Student: A tryptophan stands out on one helix of our target, the DUF7673 domain-containing protein from Thioalkalivibrio. What does a nanobody need to fit the surface around it?

The target sequence is: MPRIATVDADQALDRLLDVALNHSGQARSVRRVLLACYNAPEWPLDLSDLRGLDPDLQASALTAIGLFMEGSDLYKHRPEAPWQAIWDLACQETEDGDRTR

The starting nanobody is: QLQLQESGPGLVKPSETLSLTCTVSGGSISSSRGSWGWIRQPPGKGLEWIGHILSSLRAYYEPSLENRVTISVDTSKNQFSLKLSSVTAADTAVYYCAREKGFRPFDHRGQGTLVTVSS

In silico complex, binder last:
């Protein structure tokens, strides 16, 4: 059974949110993990996004997914986080990709 | 294009359950980004957010209403609904259904329907 770092739930979320508004490929993947945990049908998670993360971000992402699987609500846990900005960036990325097609 | 229309009884007795339905046309509840929500405007007051429901069927509610409110979706009819239990005169308001983009509570709404709580 894969081990999810239990003492690090707040640290994992802090790490993910610290990266979430960056303009890097890892930030794109982090945004998709967070939004999948918020509303999976709208934001289906591509496992390739996890493989491209640095190891500490992979551990943080797995912790967030574990919290989601246990029924925790990341949005309610961090209501002060910049969720709208994360959502807007993810939408821009999808719309930009659609427009280039 | 996207249109939302509220329906339901305009009069509800105190202590009973207020029940409204929003019919969505020009778009699909299951394929749209964002969330589907309810807001209300009591007489002489501003708009109050009630709650919303996501494509995942997870719902979020205004904390002061959380123990009395349920929002649900019927995807086969492209509708979502509001149930507010144990109503009092304070729940008299114009009720609107709305589509929300991201985490903002209000981007697109119906015409509204008045619900009066009275004996």
């Amino acid at each position: 059974m894969p081990r999810i770092a239990t003492v690090d739930a707040d640290q994992a979320l802090d790490r993910l949110l610290d990266v979430a508004l960056n303009h890097s490929g890892q930030a794109r993947s982090v945004r998709r993990v967070l939004l999948a945990c918020y509303n999976a049908p709208e934001w289906p998670l591509d496992l390739s996004d996890l493989r491209g993360l640095d190891p500490d971000l992979q551990a943080s992402a797995l912790t967030a997914i574990g919290l989601f699987m246990e029924g925790s609500d990341l949005y309610k846990h961090r209501p002060e986080a910049p969720w709208q900005a994360i959502w807007d960036l993810a939408c821009q990325e999808t719309e930009d990709g659609d427009r280039t097609r | 294009q996207l249109q939302l229309q509220e329906s339901g009884p305009g009069l509800v007795k105190p202590s009973e359950t207020l029940s409204l339905t929003c019919t969505v046309s020009g778009g699909s509840i299951s394929s749209s980004r964002g969330s589907w929500g309810w807001i209300r405007q009591p007489p002489g007051k501003g708009l109050e957010w009630i709650g919303h429901i996501l494509s995942s069927l997870r719902a979020y509610y205004e904390p002061s209403l959380e123990n009395r409110v349920t929002i649900s979706v019927d995807t086969s009819k492209n509708q979502f609904s509001l149930k507010l239990s144990s109503v009092t005169a304070a729940d008299t308001a114009v009720y609107y259904c709305a589509r929300e983009k991201g985490f903002r509570p209000f981007d697109h709404r119906g015409q509204g329907t008045l619900v009066t709580v009275s004996s």

Tutor: We can follow the replacements, comparing each design with the best design so far. Every structure and effect on binding here comes from computation, not experiment.

Student: What happens with G34E in the nanobody's CDR1 loop and S55W in CDR2?

Tutor: The pair is predicted to be damaging. It adds a negative charge and a bulky ring, but neither this design nor the start has a reliable placement on the target, so contacts cannot explain it.

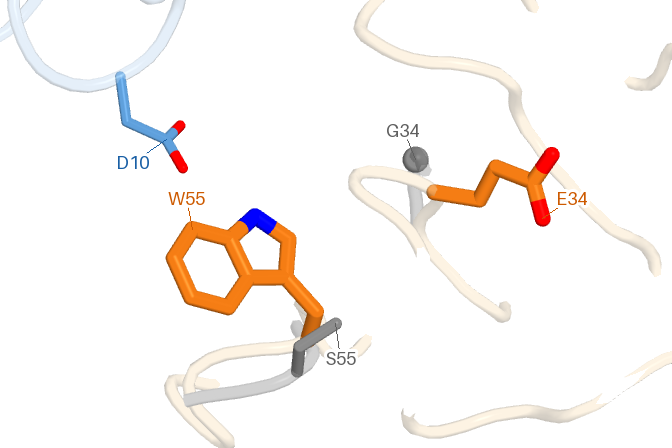
G34E and S55W near target D10, with the old binder laid onto the new pose, old side chains gray, new ones orange and target residues blue. Throughout, dashed lines are the polar contacts of just the one model drawn; the text goes by what most predictions agree on, which may be fewer bonds.

Student: And S55K alone?

Tutor: That is also predicted to be damaging. A small hydroxyl side chain becomes long and positive, though where it sits is uncertain.

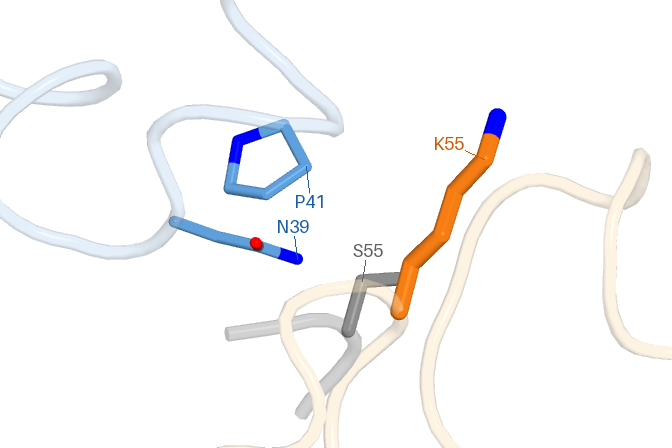
S55K with target N39 and P41.

Student: What about L54P, next door in CDR2?

Tutor: The prediction is a damaging one. Proline restricts the backbone and might distort the loop, but no dependable pose supports that inference.

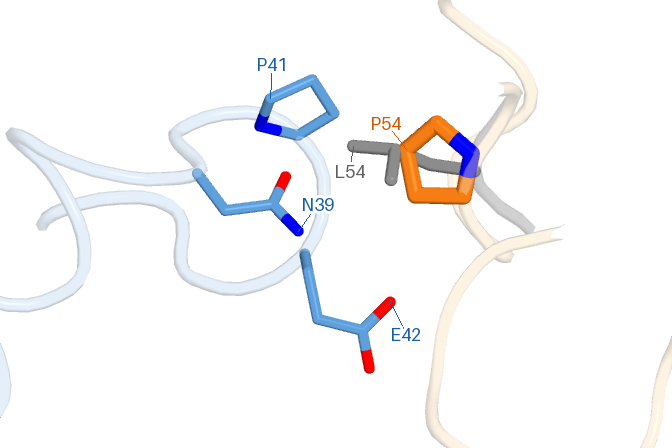
L54P with target N39, P41 and E42, the old binder laid onto the new pose.

Student: How does R33N in CDR1 fare?

Tutor: It is predicted to be damaging. The side chain shortens and loses its charge, with no trustworthy contacts to interpret.

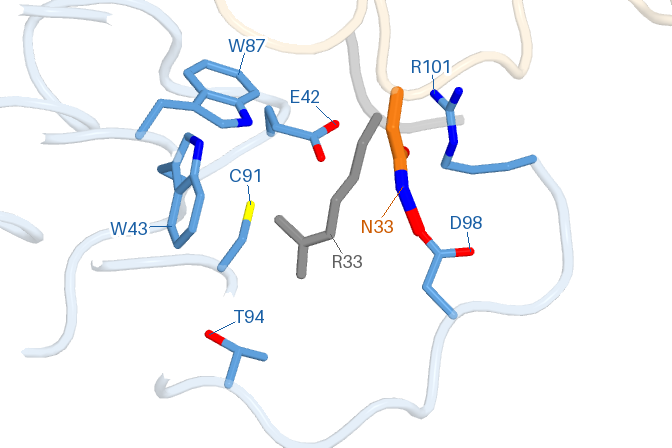
R33N with target residues including E42, W43 and W87.

Student: Suppose L54P comes with K101R in CDR3?

Tutor: Together they are predicted to be damaging, and the placement stays unresolved. Since L54P is unfavorable alone, this says little about K101R.

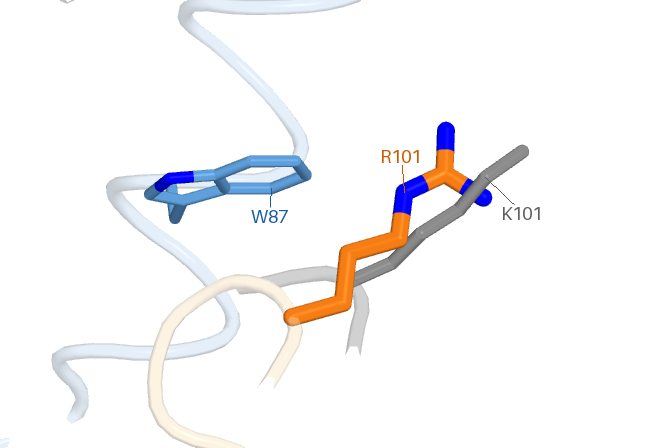
K101R with target W87.

Student: What does G34N do?

Tutor: It is predicted to be tolerated, scarcely differing from the start, and is not kept. Glycine seems dispensable here, though the pose remains uncertain.

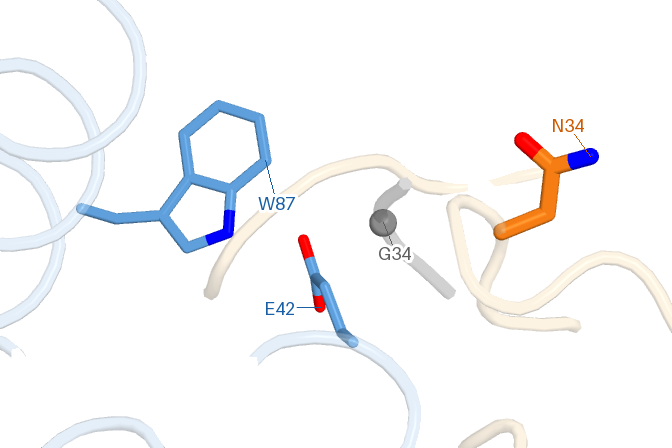
G34N with target E42 and W87.

Student: And reversing a charge with R33E?

Tutor: This is predicted to be damaging, so the start remains the best design so far. Like R33N it removes arginine, but no reliable contact shows why that matters.

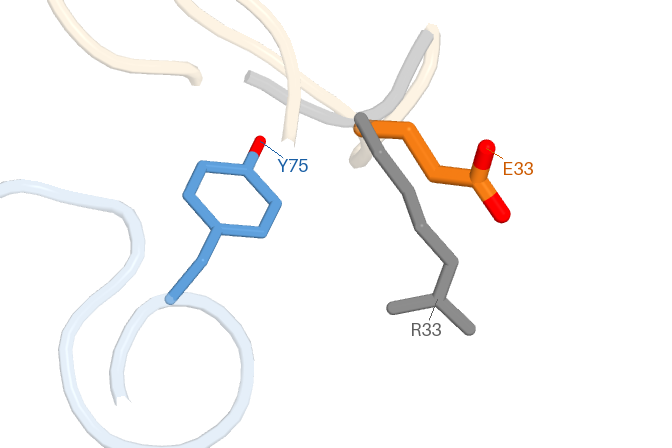
R33E with target Y75, the old binder laid onto the new pose.

Student: What about P105R in CDR3?

Tutor: It is predicted to be advantageous and is carried forward. The nanobody now has a credible pose, with its R105 resting against target Q84 and forming a salt bridge with target D88. A long, positive side chain plausibly suits this acidic spot on the helix, and losing proline may also free the loop.

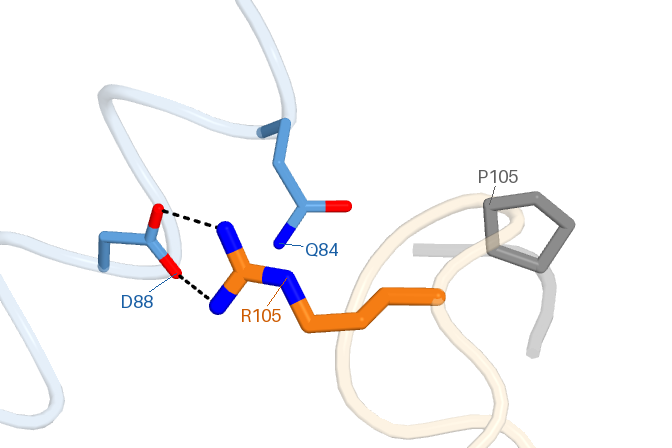
P105R with target Q84 and D88, the old binder laid onto the new pose.

Student: From there, what does Y60F in CDR2 do?

Tutor: The replacement is predicted to be tolerated, with no real change, so tyrosine stays. Binder Y60 lies against target Y38, D73, Y75 and K76 and hydrogen-bonds to D73. Phenylalanine loses that bond and the Y38 contact but keeps the other packing, suggesting that the hydroxyl contributes little.

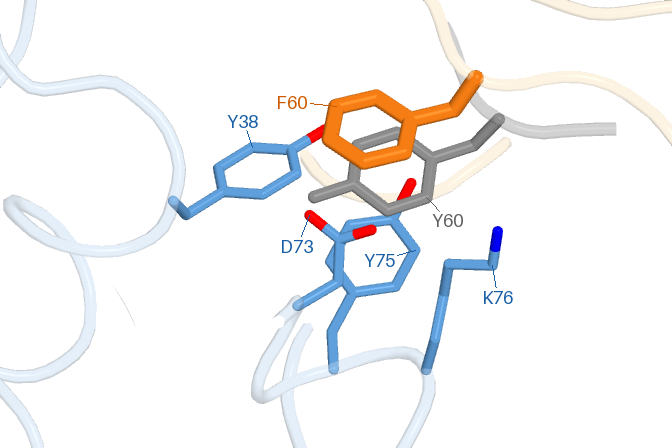
Y60F with target Y38, D73, Y75 and K76.

Student: And S32P in CDR1?

Tutor: That one is predicted to be advantageous, and it joins the best design so far. Serine and proline both sit against target P41, so no new partner explains the gain. Proline may offer a better nonpolar fit or steady the loop.

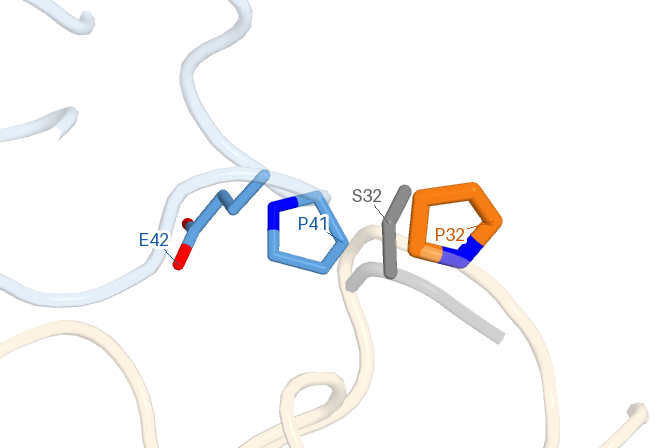
S32P with target P41 and E42.

Student: How does L54M compare?

Tutor: It is predicted to be damaging and is dropped. Methionine touches target Y38 and N39 as leucine does, and binder R58 even gains a hydrogen bond to the backbone of target C37. The contacts leave the loss unexplained, though a longer, more flexible chain may fit less neatly.

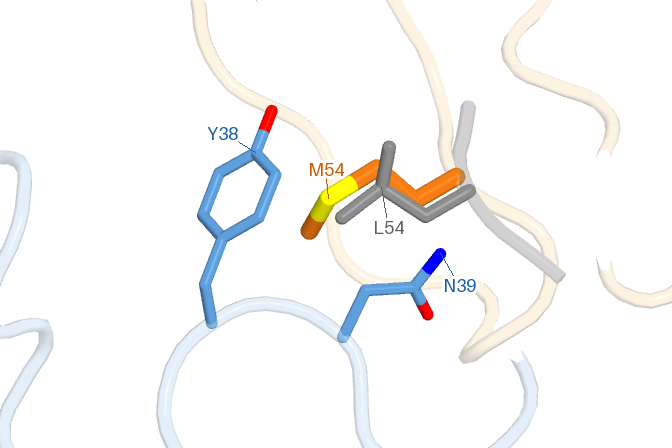
L54M with target Y38 and N39.

Student: What happens with R58G in CDR2?

Tutor: This is predicted to be severely damaging. Binder R58 forms a salt bridge with target D73, and with glycine the nanobody has no reliable placement. That charge pair probably helps anchor CDR2, although glycine could also loosen the loop. Arginine stays.

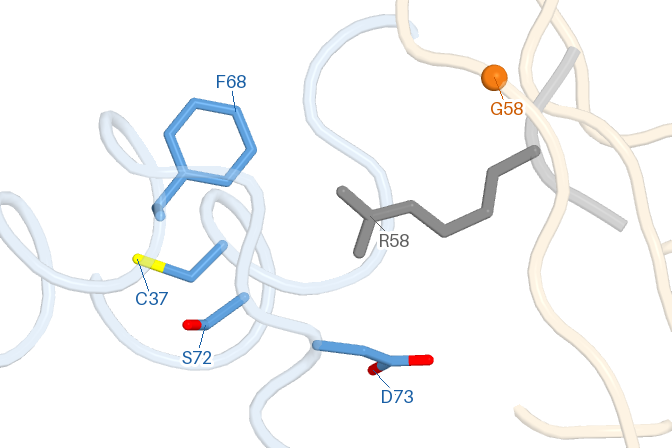
R58G with target C37, F68, S72 and D73.

Student: And R33H?

Tutor: Histidine is predicted to be tolerated, leaving things about level, and is not adopted. Binder R33 only grazes target E42 and T94, and histidine just brushes E42. Such marginal contact may leave little to lose in this design.

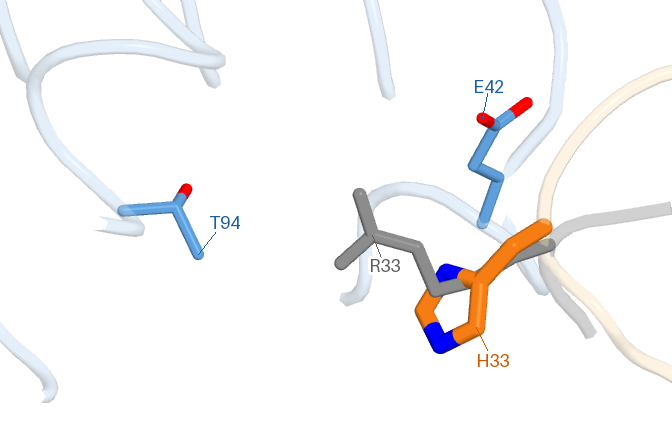
R33H with target E42 and T94.

Student: What does K101R do by itself?

Tutor: Here it is predicted to be advantageous, and it is kept. Both side chains lie against target W87, the helix tryptophan. The charge is unchanged, so the likely difference is arginine's flat guanidinium group, which suits an aromatic face.

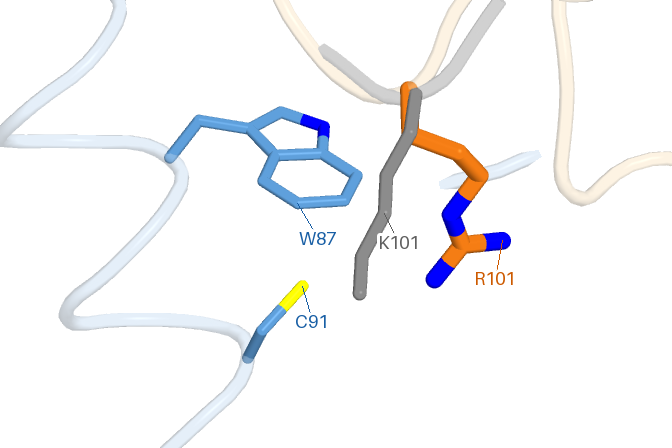
K101R with target W87 and C91.

Student: What about L54W?

Tutor: The predicted effect is heavily damaging, so it is discarded. Leucine fits against target Y38 and N39, whereas tryptophan leaves no convincing pose. Taken with L54M, this suggests that space is limited.

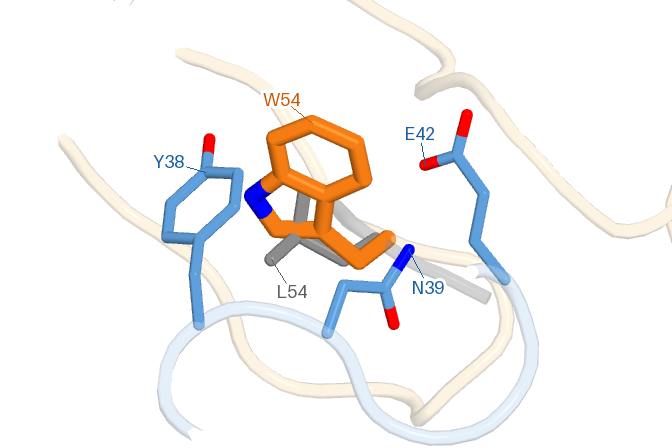
L54W with target Y38, N39 and E42, the variant laid onto the earlier design's pose.

Student: And R101F?

Tutor: Phenylalanine is predicted to be damaging, so arginine remains. The ring still meets target W87 but carries no charge. A cation may be preferable because it attracts the electron-rich face of the tryptophan.

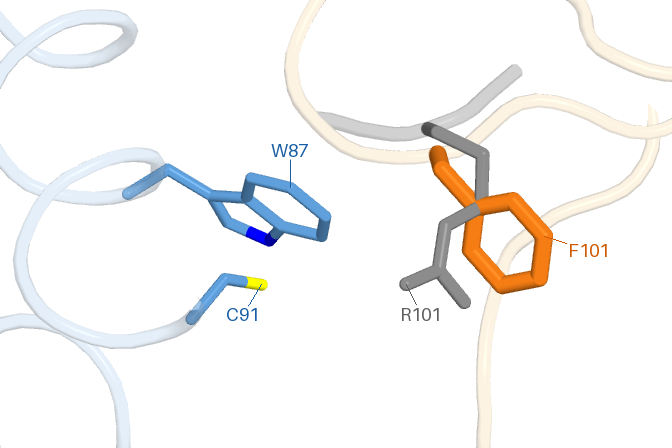
R101F with target W87 and C91.

Student: How do P32Y and R101L fare together?

Tutor: They are predicted to be strongly damaging, and neither is kept. Binder residue 32 trades its contact with target P41 for one with target R99, while leucine stays against W87 without a charge. Binder R33 gains a backbone hydrogen bond to target N39 and packing against E42, evidently too little to compensate. The loss cannot be divided between the two replacements.

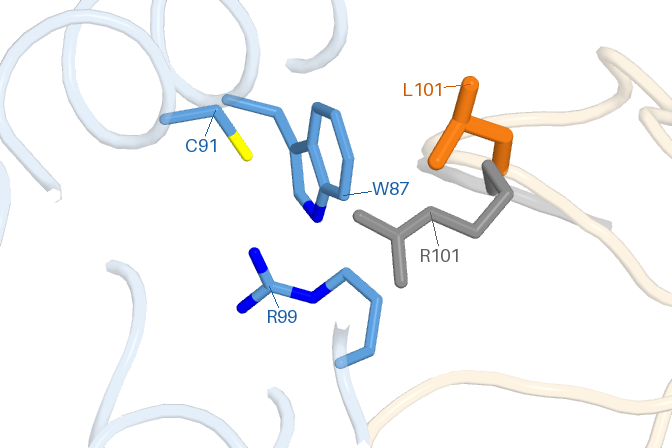
R101L with target W87, C91 and R99.

Student: And L54V with Y60F?

Tutor: This pair is predicted to be highly advantageous, and both are kept. Valine retains leucine's contacts with target Y38 and N39. Binder F60 keeps the packing against target Y38, D73, Y75 and K76, losing the hydrogen bond to D73. Elsewhere, binder R33 settles against target E42, and binder R58 and R105 gain hydrogen bonds to the backbones of target G71 and Q84, respectively.

Perhaps the smaller valine lets the whole nanobody seat more closely. Y60F alone makes little difference in an earlier design, but L54V never appears alone, so the credit belongs to the pair.

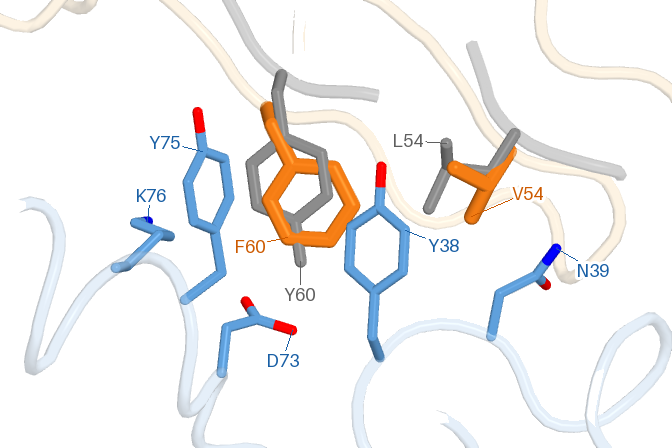
L54V and Y60F with target Y38, N39, D73, Y75 and K76.

Student: Which design is best overall?

Tutor: The one carrying S32P, L54V, Y60F, K101R and P105R. It is predicted to be far better than the start, with a confidently modelled interface.

Its sequence is: QLQLQESGPGLVKPSETLSLTCTVSGGSISSPRGSWGWIRQPPGKGLEWIGHIVSSLRAFYEPSLENRVTISVDTSKNQFSLKLSSVTAADTAVYYCARERGFRRFDHRGQGTLVTVSS

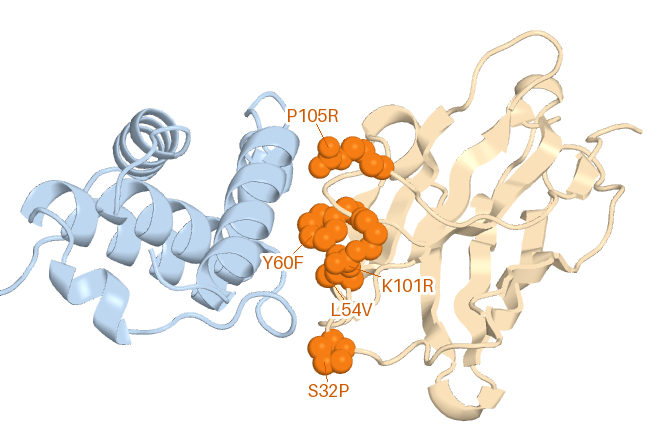
The whole final complex, with the target pale blue, the binder pale orange and side chains that differ from the start as orange spheres.

Student: So what does this target want from a binder?

Tutor: The predictions favor aromatic packing supported by complementary charges. In CDR3, binder F103 nestles among target L35, Y38, Y75, W83 and W87, while in CDR2, F60 covers the patch around target Y75 and K76. Arginine is favored at binder positions 58, 101 and 105, which in the final model form salt bridges with target D73, E42 and D88, respectively. Binder R101 also lies against W87.

Compact side chains are favored nearby: proline at binder position 32 against target P41, and valine at 54, in combination with F60, against target Y38 and N39. Binder H52 hydrogen-bonds to target Y38, binder S55 and S56 to target N39, and framework E66 pairs with target K76. Those roles, like that of F103, rest on the final model alone.

The predictions argue against proline, methionine or tryptophan at binder position 54, glycine at 58, and an uncharged hydrophobic side chain at 101.